# Fitting a minibinder to catechol 2,3-dioxygenase

The site on this target, catechol 2,3-dioxygenase from Alphaproteobacteria, is made largely of loops, where aromatic rings and prolines lie close to charged side chains and backbone polar groups. A binder must cover the oily parts without stranding polar groups that would otherwise bond with water. Here, a helical minibinder of 67 residues faces that problem.

Target sequence: MSDEVFGAPPKTGWARLVCELVVGDVETSLHFWTALLGFAVAYRRPEEGFVYLERPEGAQIMLCRRNGRWETAALERPHGRGVMFQLYVDSLAPVAEALAAAGWPLYAGPREVWRRHGDREGGAREIFVLDPDGYLVMVAESLGERPLTDGSG

Starting binder: DIDGYPIDVLRLMLEPLELQEAYAEEYLAENGDDGSEDTEEYEEELAYVRERIVDVEQKLAEKEEEQ

Structure prediction before any mutation:
């Protein structure tokens, strides 16, 4: 049997956990996730309303047209209630710039946070955005680590 | 074909923000004098969320008058 049934694999290799998002309009969601969030299409099956997306850092996600399957409750917007997607990228600036150029509002941020890991802190710059169906995404860039400081102003 | 989506996203933000506001208000009404780190965090969150709600409502009102 040929392995070509599914089209081109993601360039970073298959992720072990990949979320499949049911969306209202595949082309609208595709624009958001590619043009604004910087994913690229690995492969798609347009007749099924299915798209497999990847980023250079290895994040992978699927979009699929609503078809009444796999729904565990009435599907109302905002979608993804109780879930936040946390997307770490090498550089936040292109995403923030694309969102701003499109006039796409942020849900929250930008913000900078530092979290303790033992005797060090790890930092991130974060923005939060809703996709067209209301899926909540944090897009973050790591700021590295630093030693803990105490008593500074 | 995507010109209306930023307005749609603003509309989608209101209910989550209002739920977040209500949760923080209820927590603070029940625990507001206990001095905990959680109480301080909810106070900061409530102030932020209220500001976001006002900003979103203002932007929606402006956009809806244009239609």
């Amino acid at each position: 049997m040929s392995d070509e049934v599914f089209g081109a694999p993601p360039k970073t290799g298959w992720a072990r956990l990949v979320c499949e998002l049911v969306v209202g309009d595949v082309e609208t969601s595709l624009h958001f996730w590619t043009a604004l969030l910087g994913f690229a299409v690995a492969y798609r099956r347009p007749e099924e309303g299915f798209v497999y997306l990847e980023r250079p850092e290895g994040a992978q996600i699927m979009l699929c047209r609503r078809n009444g399957r796999w729904e565990t409750a009435a599907l109302e917007r905002p979608h993804g209630r109780g879930v936040m997607f946390q997307l770490y990228v090498d550089s936040l600036a292109p995403v923030a710039e694309a969102l701003a150029a499109a006039g796409w509002p942020l849900y929250a941020g930008p913000r900078e946070v530092w979290r303790r890991h033992g005797d060090r802190e790890g930092g991130a710059r974060e923005i939060f955005v809703l996709d067209p169906d209301g899926y909540l995404v944090m897009v973050a860039e790591s700021l590295g680590e630093r030693p803990l400081t105490d008593g500074s102003g | 074909d995507i010109d209306g989506y930023p307005i749609d996203v603003l509309r989608l933000m209101l209910e989550p923000l209002e739920l977040q506001e209500a949760y923080a208000e209820e927590y603070l009404a029940e625990n507001g004098d206990d001095g905990s780190e959680d109480t301080e965090e909810y106070e900061e969150e409530l102030a932020y969320v209220r500001e976001r709600i006002v900003d979103v409502e203002q932007k929606l009102a402006e956009k809806e008058e244009e239609q």

All structures and outcomes come from a computer model, so real binding may differ. Each mutant is made from, and compared with, the best design so far. The starting binder has no reliably modelled position on the target.

## 1. M13I + Q20L

Problem: What happens when the binder's first helix receives M13I + Q20L, a branched side chain for methionine and a nonpolar one for glutamine?

Solution: The mutant ranks worse and is dropped. Neither it nor the starting design docks convincingly, so there are no dependable contacts to explain the difference.

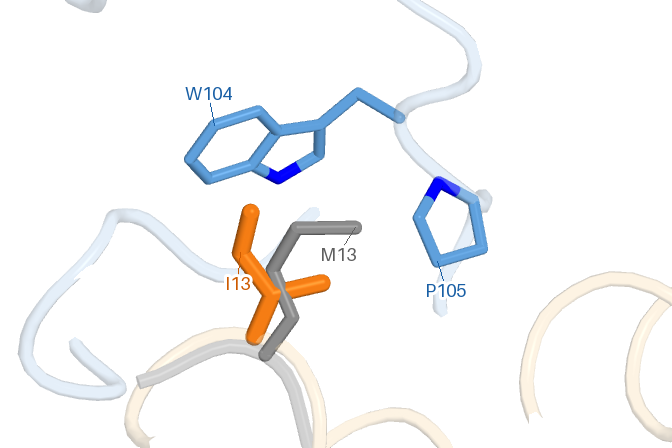
M13I near the target's Trp104 and Pro105, with the old binder overlaid on the new pose (old side chain gray, new orange, target residues blue). Dashes in these pictures mark polar contacts in a single prediction; the discussion ignores those that don't recur across predictions.

## 2. L12D

Problem: How does the binder respond to L12D, which puts a negative charge on the first helix?

Solution: Computed binding goes down, and the starting design stays. The binder's placement remains uncertain, so the result says little about what surrounds position 12.

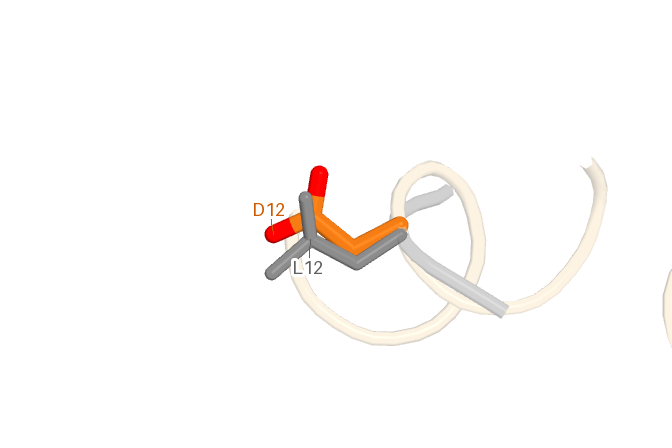
L12D, with the old binder overlaid on the new pose and no target residue near enough to draw.

## 3. R52L

Problem: What does R52L do, trading a charged hydrogen-bond donor for a hydrocarbon on the second helix?

Solution: This mutant is predicted to bind more weakly and is set aside. Again, neither version has a trustworthy interface from which to read a cause.

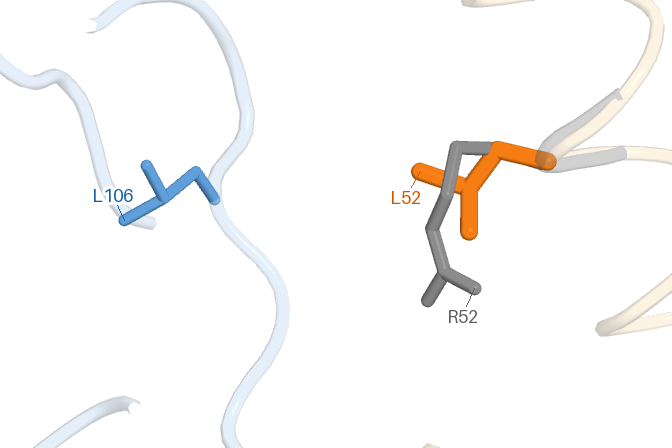
R52L near the target's Leu106, with the old binder overlaid on the new pose.

## 4. L17H

Problem: What follows from L17H, which gives the first helix a polar ring in place of leucine?

Solution: The mutant ranks far better and becomes the best design so far. The binder now takes a definite position, with His17 lying against the target's Tyr107 and hydrogen-bonding to its backbone. Leucine's side chain can make only nonpolar contacts. Histidine offers both a flat face and a directional bond, which probably helps fix the helix in place.

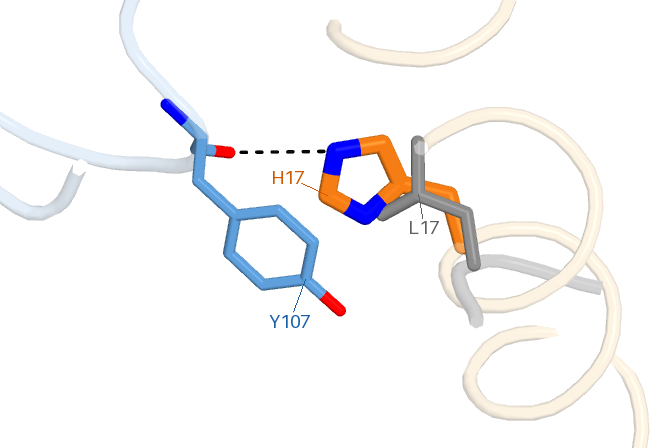
L17H beside the target's Tyr107.

## 5. P16G

Problem: How does P16G fare, replacing a rigid ring in the first helix with flexible glycine?

Solution: The modelled interface deteriorates, so Pro16 stays. Proline rests against the target's Tyr107, which glycine hardly reaches. Elsewhere, the binder's Met13 gains contact with the target's Leu130 and its Gln20 hydrogen-bonds to Tyr107, while its Pro6 leaves the target's Gly103. The gains apparently do not make up for the lost contacts and rigidity.

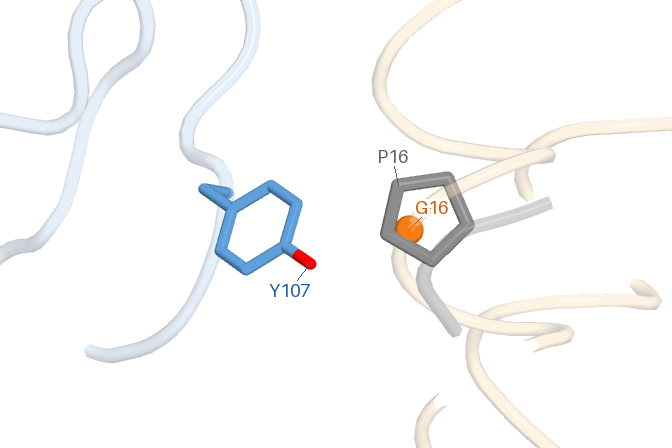
P16G beside the target's Tyr107.

## 6. I2K + M13I

Problem: What comes of I2K + M13I, adding charge near the start of the first helix and branching farther along?

Solution: The pair is predicted to weaken binding greatly and is discarded. Before, Ile2 sits among the target's Thr28, His31, Leu36 and Trp104, while Met13 covers its Pro105 and Tyr107. Afterward, the binder cannot be placed reliably. Lysine may suit that partly oily pocket poorly, and isoleucine lacks methionine's reach, but their effects cannot be separated here.

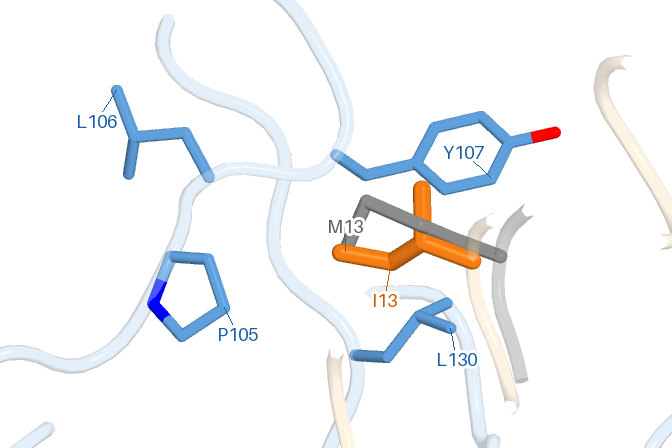
M13I with the target's Pro105, Leu106, Tyr107 and Leu130.

## 7. D1L + H17A

Problem: What is the effect of D1L + H17A, making the binder's first residue nonpolar and trimming position 17 to a methyl group?

Solution: Computed binding falls sharply, and neither mutation is kept. The docking becomes uncertain. Asp1 has no consistent partner on the target, whereas His17 supplies ring contact and a backbone bond at the target's Tyr107. Losing histidine is the likelier cause, in line with mutant 4, though D1L may contribute.

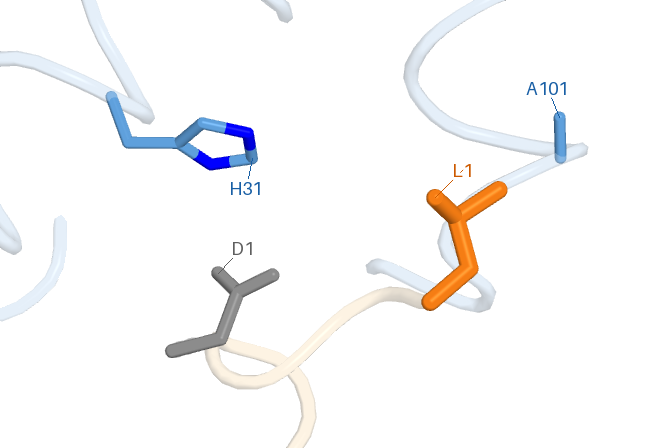
D1L near the target's His31 and Ala101, overlaid on the earlier design's pose.

## 8. I2L

Problem: What does I2L do, exchanging one isomer for another in the first helix?

Solution: It ranks far worse, so Ile2 remains. Isoleucine touches the target's Thr28, His31, Leu36 and Trp104, but with leucine no clear binding position emerges. Both are equally large and similarly oily, which suggests that the location of the branch matters.

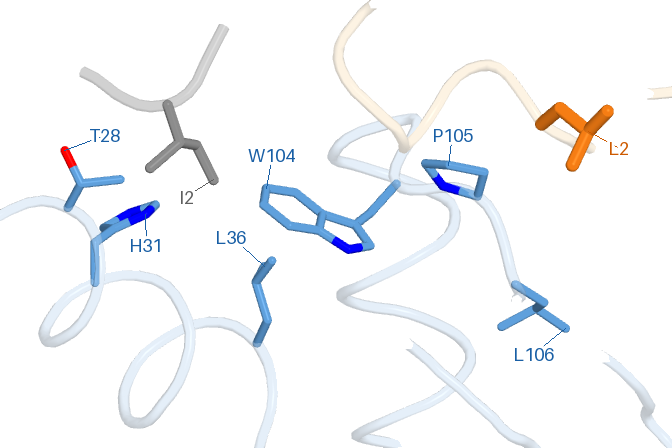
I2L overlaid on the earlier design's pose, with target residues including Thr28, His31, Leu36 and Trp104.

## 9. I2L + R52Q

Problem: How does I2L + R52Q behave, combining that isomer swap with a shorter, neutral side chain on the second helix?

Solution: The mutant is predicted to bind much more weakly and is dropped. Its placement is unreliable, leaving no support for Ile2's former contacts or Arg52's hydrogen bonds to the backbone of the target's Leu106 and Tyr107. Since I2L alone does comparable damage, glutamine's effect remains unknown.

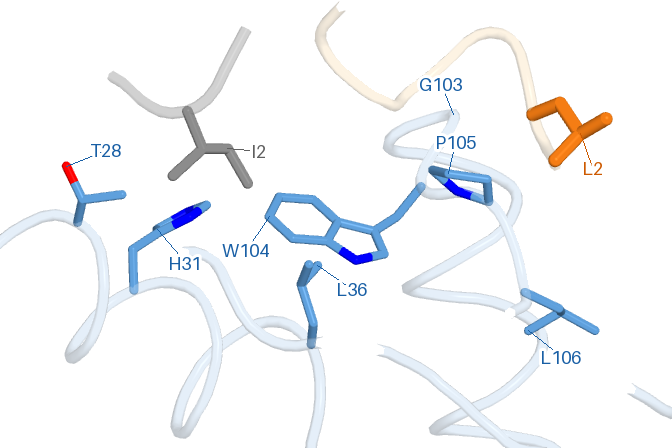
I2L overlaid on the earlier design's pose, near the target's Thr28, His31, Leu36 and Trp104.

## 10. L10W + L12Y

Problem: What happens with L10W + L12Y, two large aromatic rings on the first helix?

Solution: The modelled interface deteriorates badly, and the pair is rejected. Leu10 originally meets the target's Pro105, and Leu12 its Arg77 and Pro78. The mutant has no well-defined docking. Crowding is plausible, but either ring could be responsible.

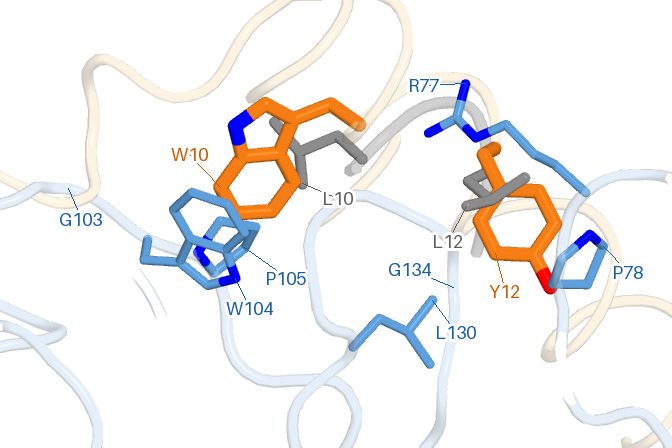
L10W + L12Y overlaid on the earlier design's pose, near the target's Arg77, Pro78, Trp104 and Pro105.

## 11. L12H + R52G

Problem: What results from L12H + R52G, placing a polar ring on the first helix and removing a side chain from the second?

Solution: Predicted binding drops steeply, so the L17H design stands. The binder again lacks a dependable position. Histidine replaces the leucine touching the target's Arg77 and Pro78, while glycine cannot reproduce Arg52's bonds to the backbone of the target's Leu106 and Tyr107. Glycine may also loosen the helix, but neither mutation is isolated.

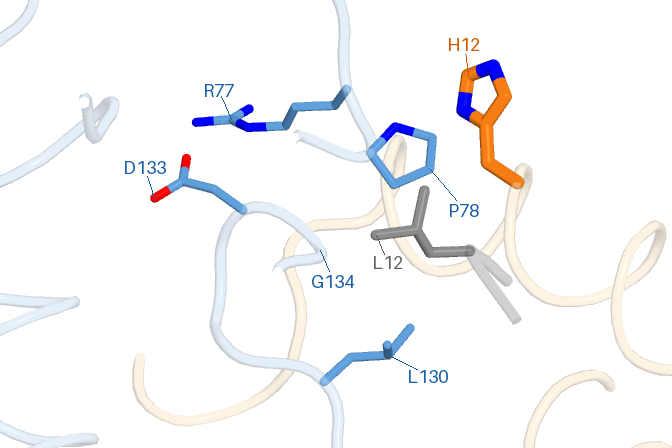
L12H with target residues including Arg77, Pro78 and Asp133.

## 12. P6I + L12D

Problem: How does the first helix take P6I + L12D, a branched hydrocarbon for proline and an acid for leucine?

Solution: The pair is predicted to strengthen binding and is carried forward. Pro6 touches the target's Gly103 and Trp104, whereas Ile6 covers Trp104 and Pro105. Asp12 keeps leucine's contacts with the target's Arg77 and Pro78 and adds a salt bridge to Arg77. The binder's Asp8 and Met13 also gain contact with the target's Arg77 and Leu130, respectively, while its Ile2 leaves His31 and its Val9 leaves Pro105.

Both mutations make chemical sense, and neither can take sole credit. L12D alone ranks worse in mutant 2, perhaps because a salt bridge helps only once the binder is held in position.

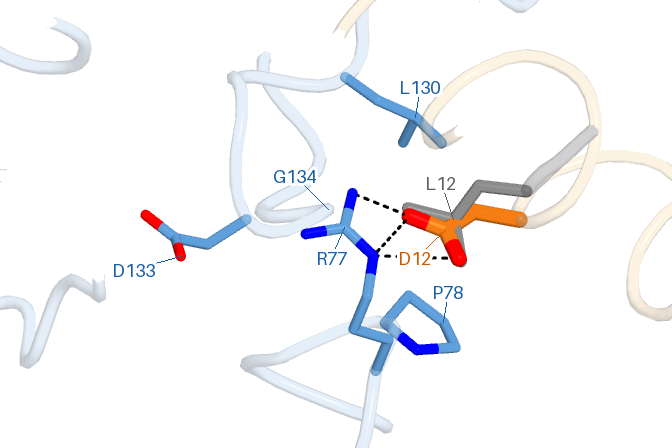
L12D with target residues including Arg77, Pro78 and Asp133.

## 13. Y5E + L10Y

Problem: What does Y5E + L10Y do, removing one tyrosine from the first helix and adding another?

Solution: Computed binding is essentially unchanged, and the mutations are not kept. Tyr5 touches the target's Thr28, Trp104 and Pro132. Glu5 gives up Pro132 but hydrogen-bonds to Thr28, and Tyr10 meets the target's Pro105 as leucine does. The binder's Val9 shifts from the target's Leu130 to Pro105, and its Met13 loses Leu106 and Leu130. Gains and losses may cancel.

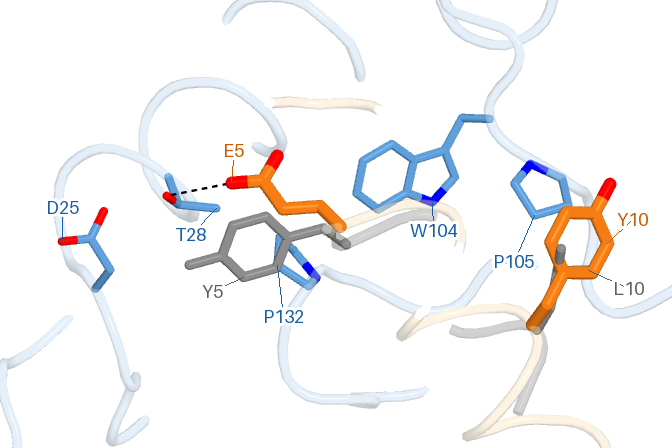
Y5E + L10Y with target residues including Thr28, Trp104, Pro105 and Pro132.

## 14. Y5S + D8R

Problem: What follows from Y5S + D8R, shrinking one side chain on the first helix and reversing another's charge?

Solution: The mutant is predicted to bind more tightly and becomes the best design so far. Ser5 retains contact with the target's Trp104 but loses Thr28 and Pro132. Arg8, like Asp8, lies against the target's Arg77, now bringing two positive charges together. These contacts do not explain the gain, and the mutations are not tested separately.

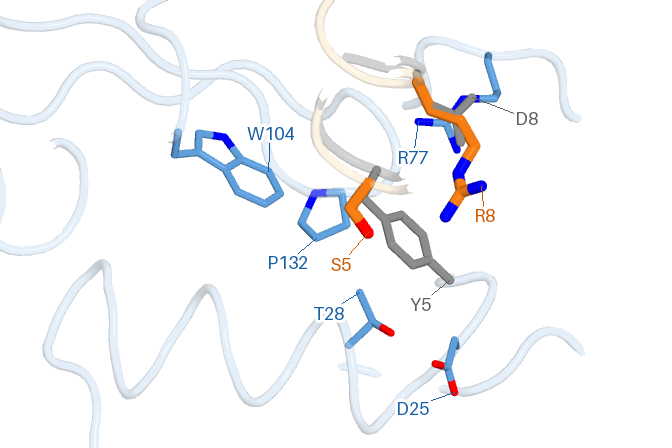
Y5S + D8R with target residues including Thr28, Arg77, Trp104 and Pro132.

## 15. E15V

Problem: How does E15V fare, swapping an acid on the first helix for a small hydrocarbon?

Solution: It ranks worse, so Glu15 stays. Glutamate makes no lasting contact with the target, while valine reaches the target's Pro78. The added contact does not account for the decline. Valine's poorer fit to helices, or the lost charge, might.

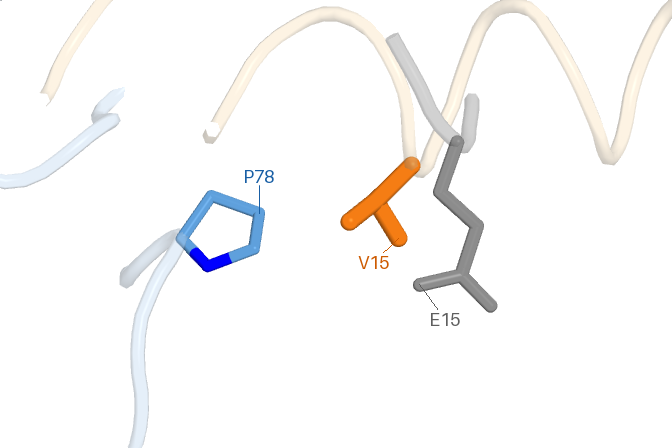
E15V beside the target's Pro78.

## 16. V9T + E15V

Problem: What happens with V9T + E15V, which also replaces a methyl group with a hydroxyl at position 9 of the first helix?

Solution: The modelled interface deteriorates, and both mutations are dropped. Val9 nestles among the target's Trp104, Leu130 and Pro132, whereas Thr9 touches Trp104 and Pro105. Val15 again meets the target's Pro78. A hydroxyl may suit the oily patch poorly, but E15V already ranks worse alone, so threonine's share is unclear.

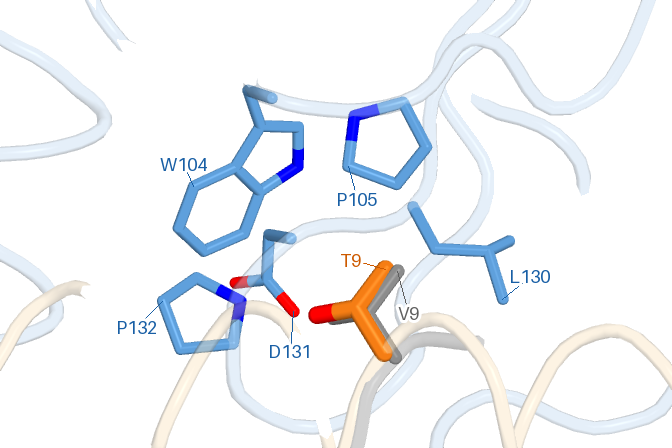
V9T with target residues including Trp104, Pro105, Leu130 and Pro132.

## The overall best design

Mutant 14 is the overall best, carrying Y5S + P6I + D8R + L12D + L17H. It ranks far better than the start, and its interface is predicted with confidence.

Final binder: DIDGSIIRVLRDMLEPHELQEAYAEEYLAENGDDGSEDTEEYEEELAYVRERIVDVEQKLAEKEEEQ

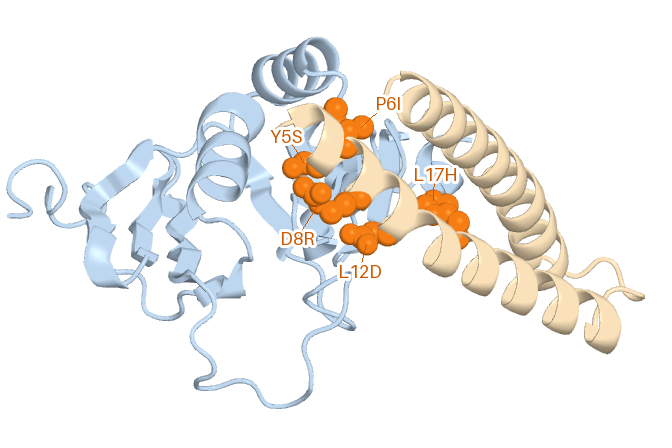
The whole final complex, with the target pale blue, the binder pale orange and side chains that differ from the start as orange spheres.

## What this target wants from a binder

The predictions favor a helix that lays nonpolar side chains along the target's loop from Trp104 to Tyr107. The binder's Ile2, Ile6 and Val9 cover Trp104, with Val9 also reaching Leu130 and Pro132. Its Ile6 and Leu10 meet Pro105, its flexible Met13 spans Pro105 to Tyr107 and Leu130, and its Pro16 rests on Tyr107.

They also favor hydrogen bonds to that loop's backbone. The clearest case is histidine at binder position 17, which both touches and bonds to Tyr107. From the second helix, Arg52 bonds to the target's Leu106 and Tyr107, and Tyr48 to its Gly109, although neither is tested alone in a well-placed binder.

An acid at binder position 12 pairs with the target's Arg77 and is favored together with Ile6. Ser5 and Arg8 are likewise favored only as a pair, for unclear reasons.

The single mutations argue against leucine at binder position 2, glycine at 16 and valine at 15. More tentatively, the predictions discourage removing His17 or Arg52, or putting large rings at 10 and 12 together.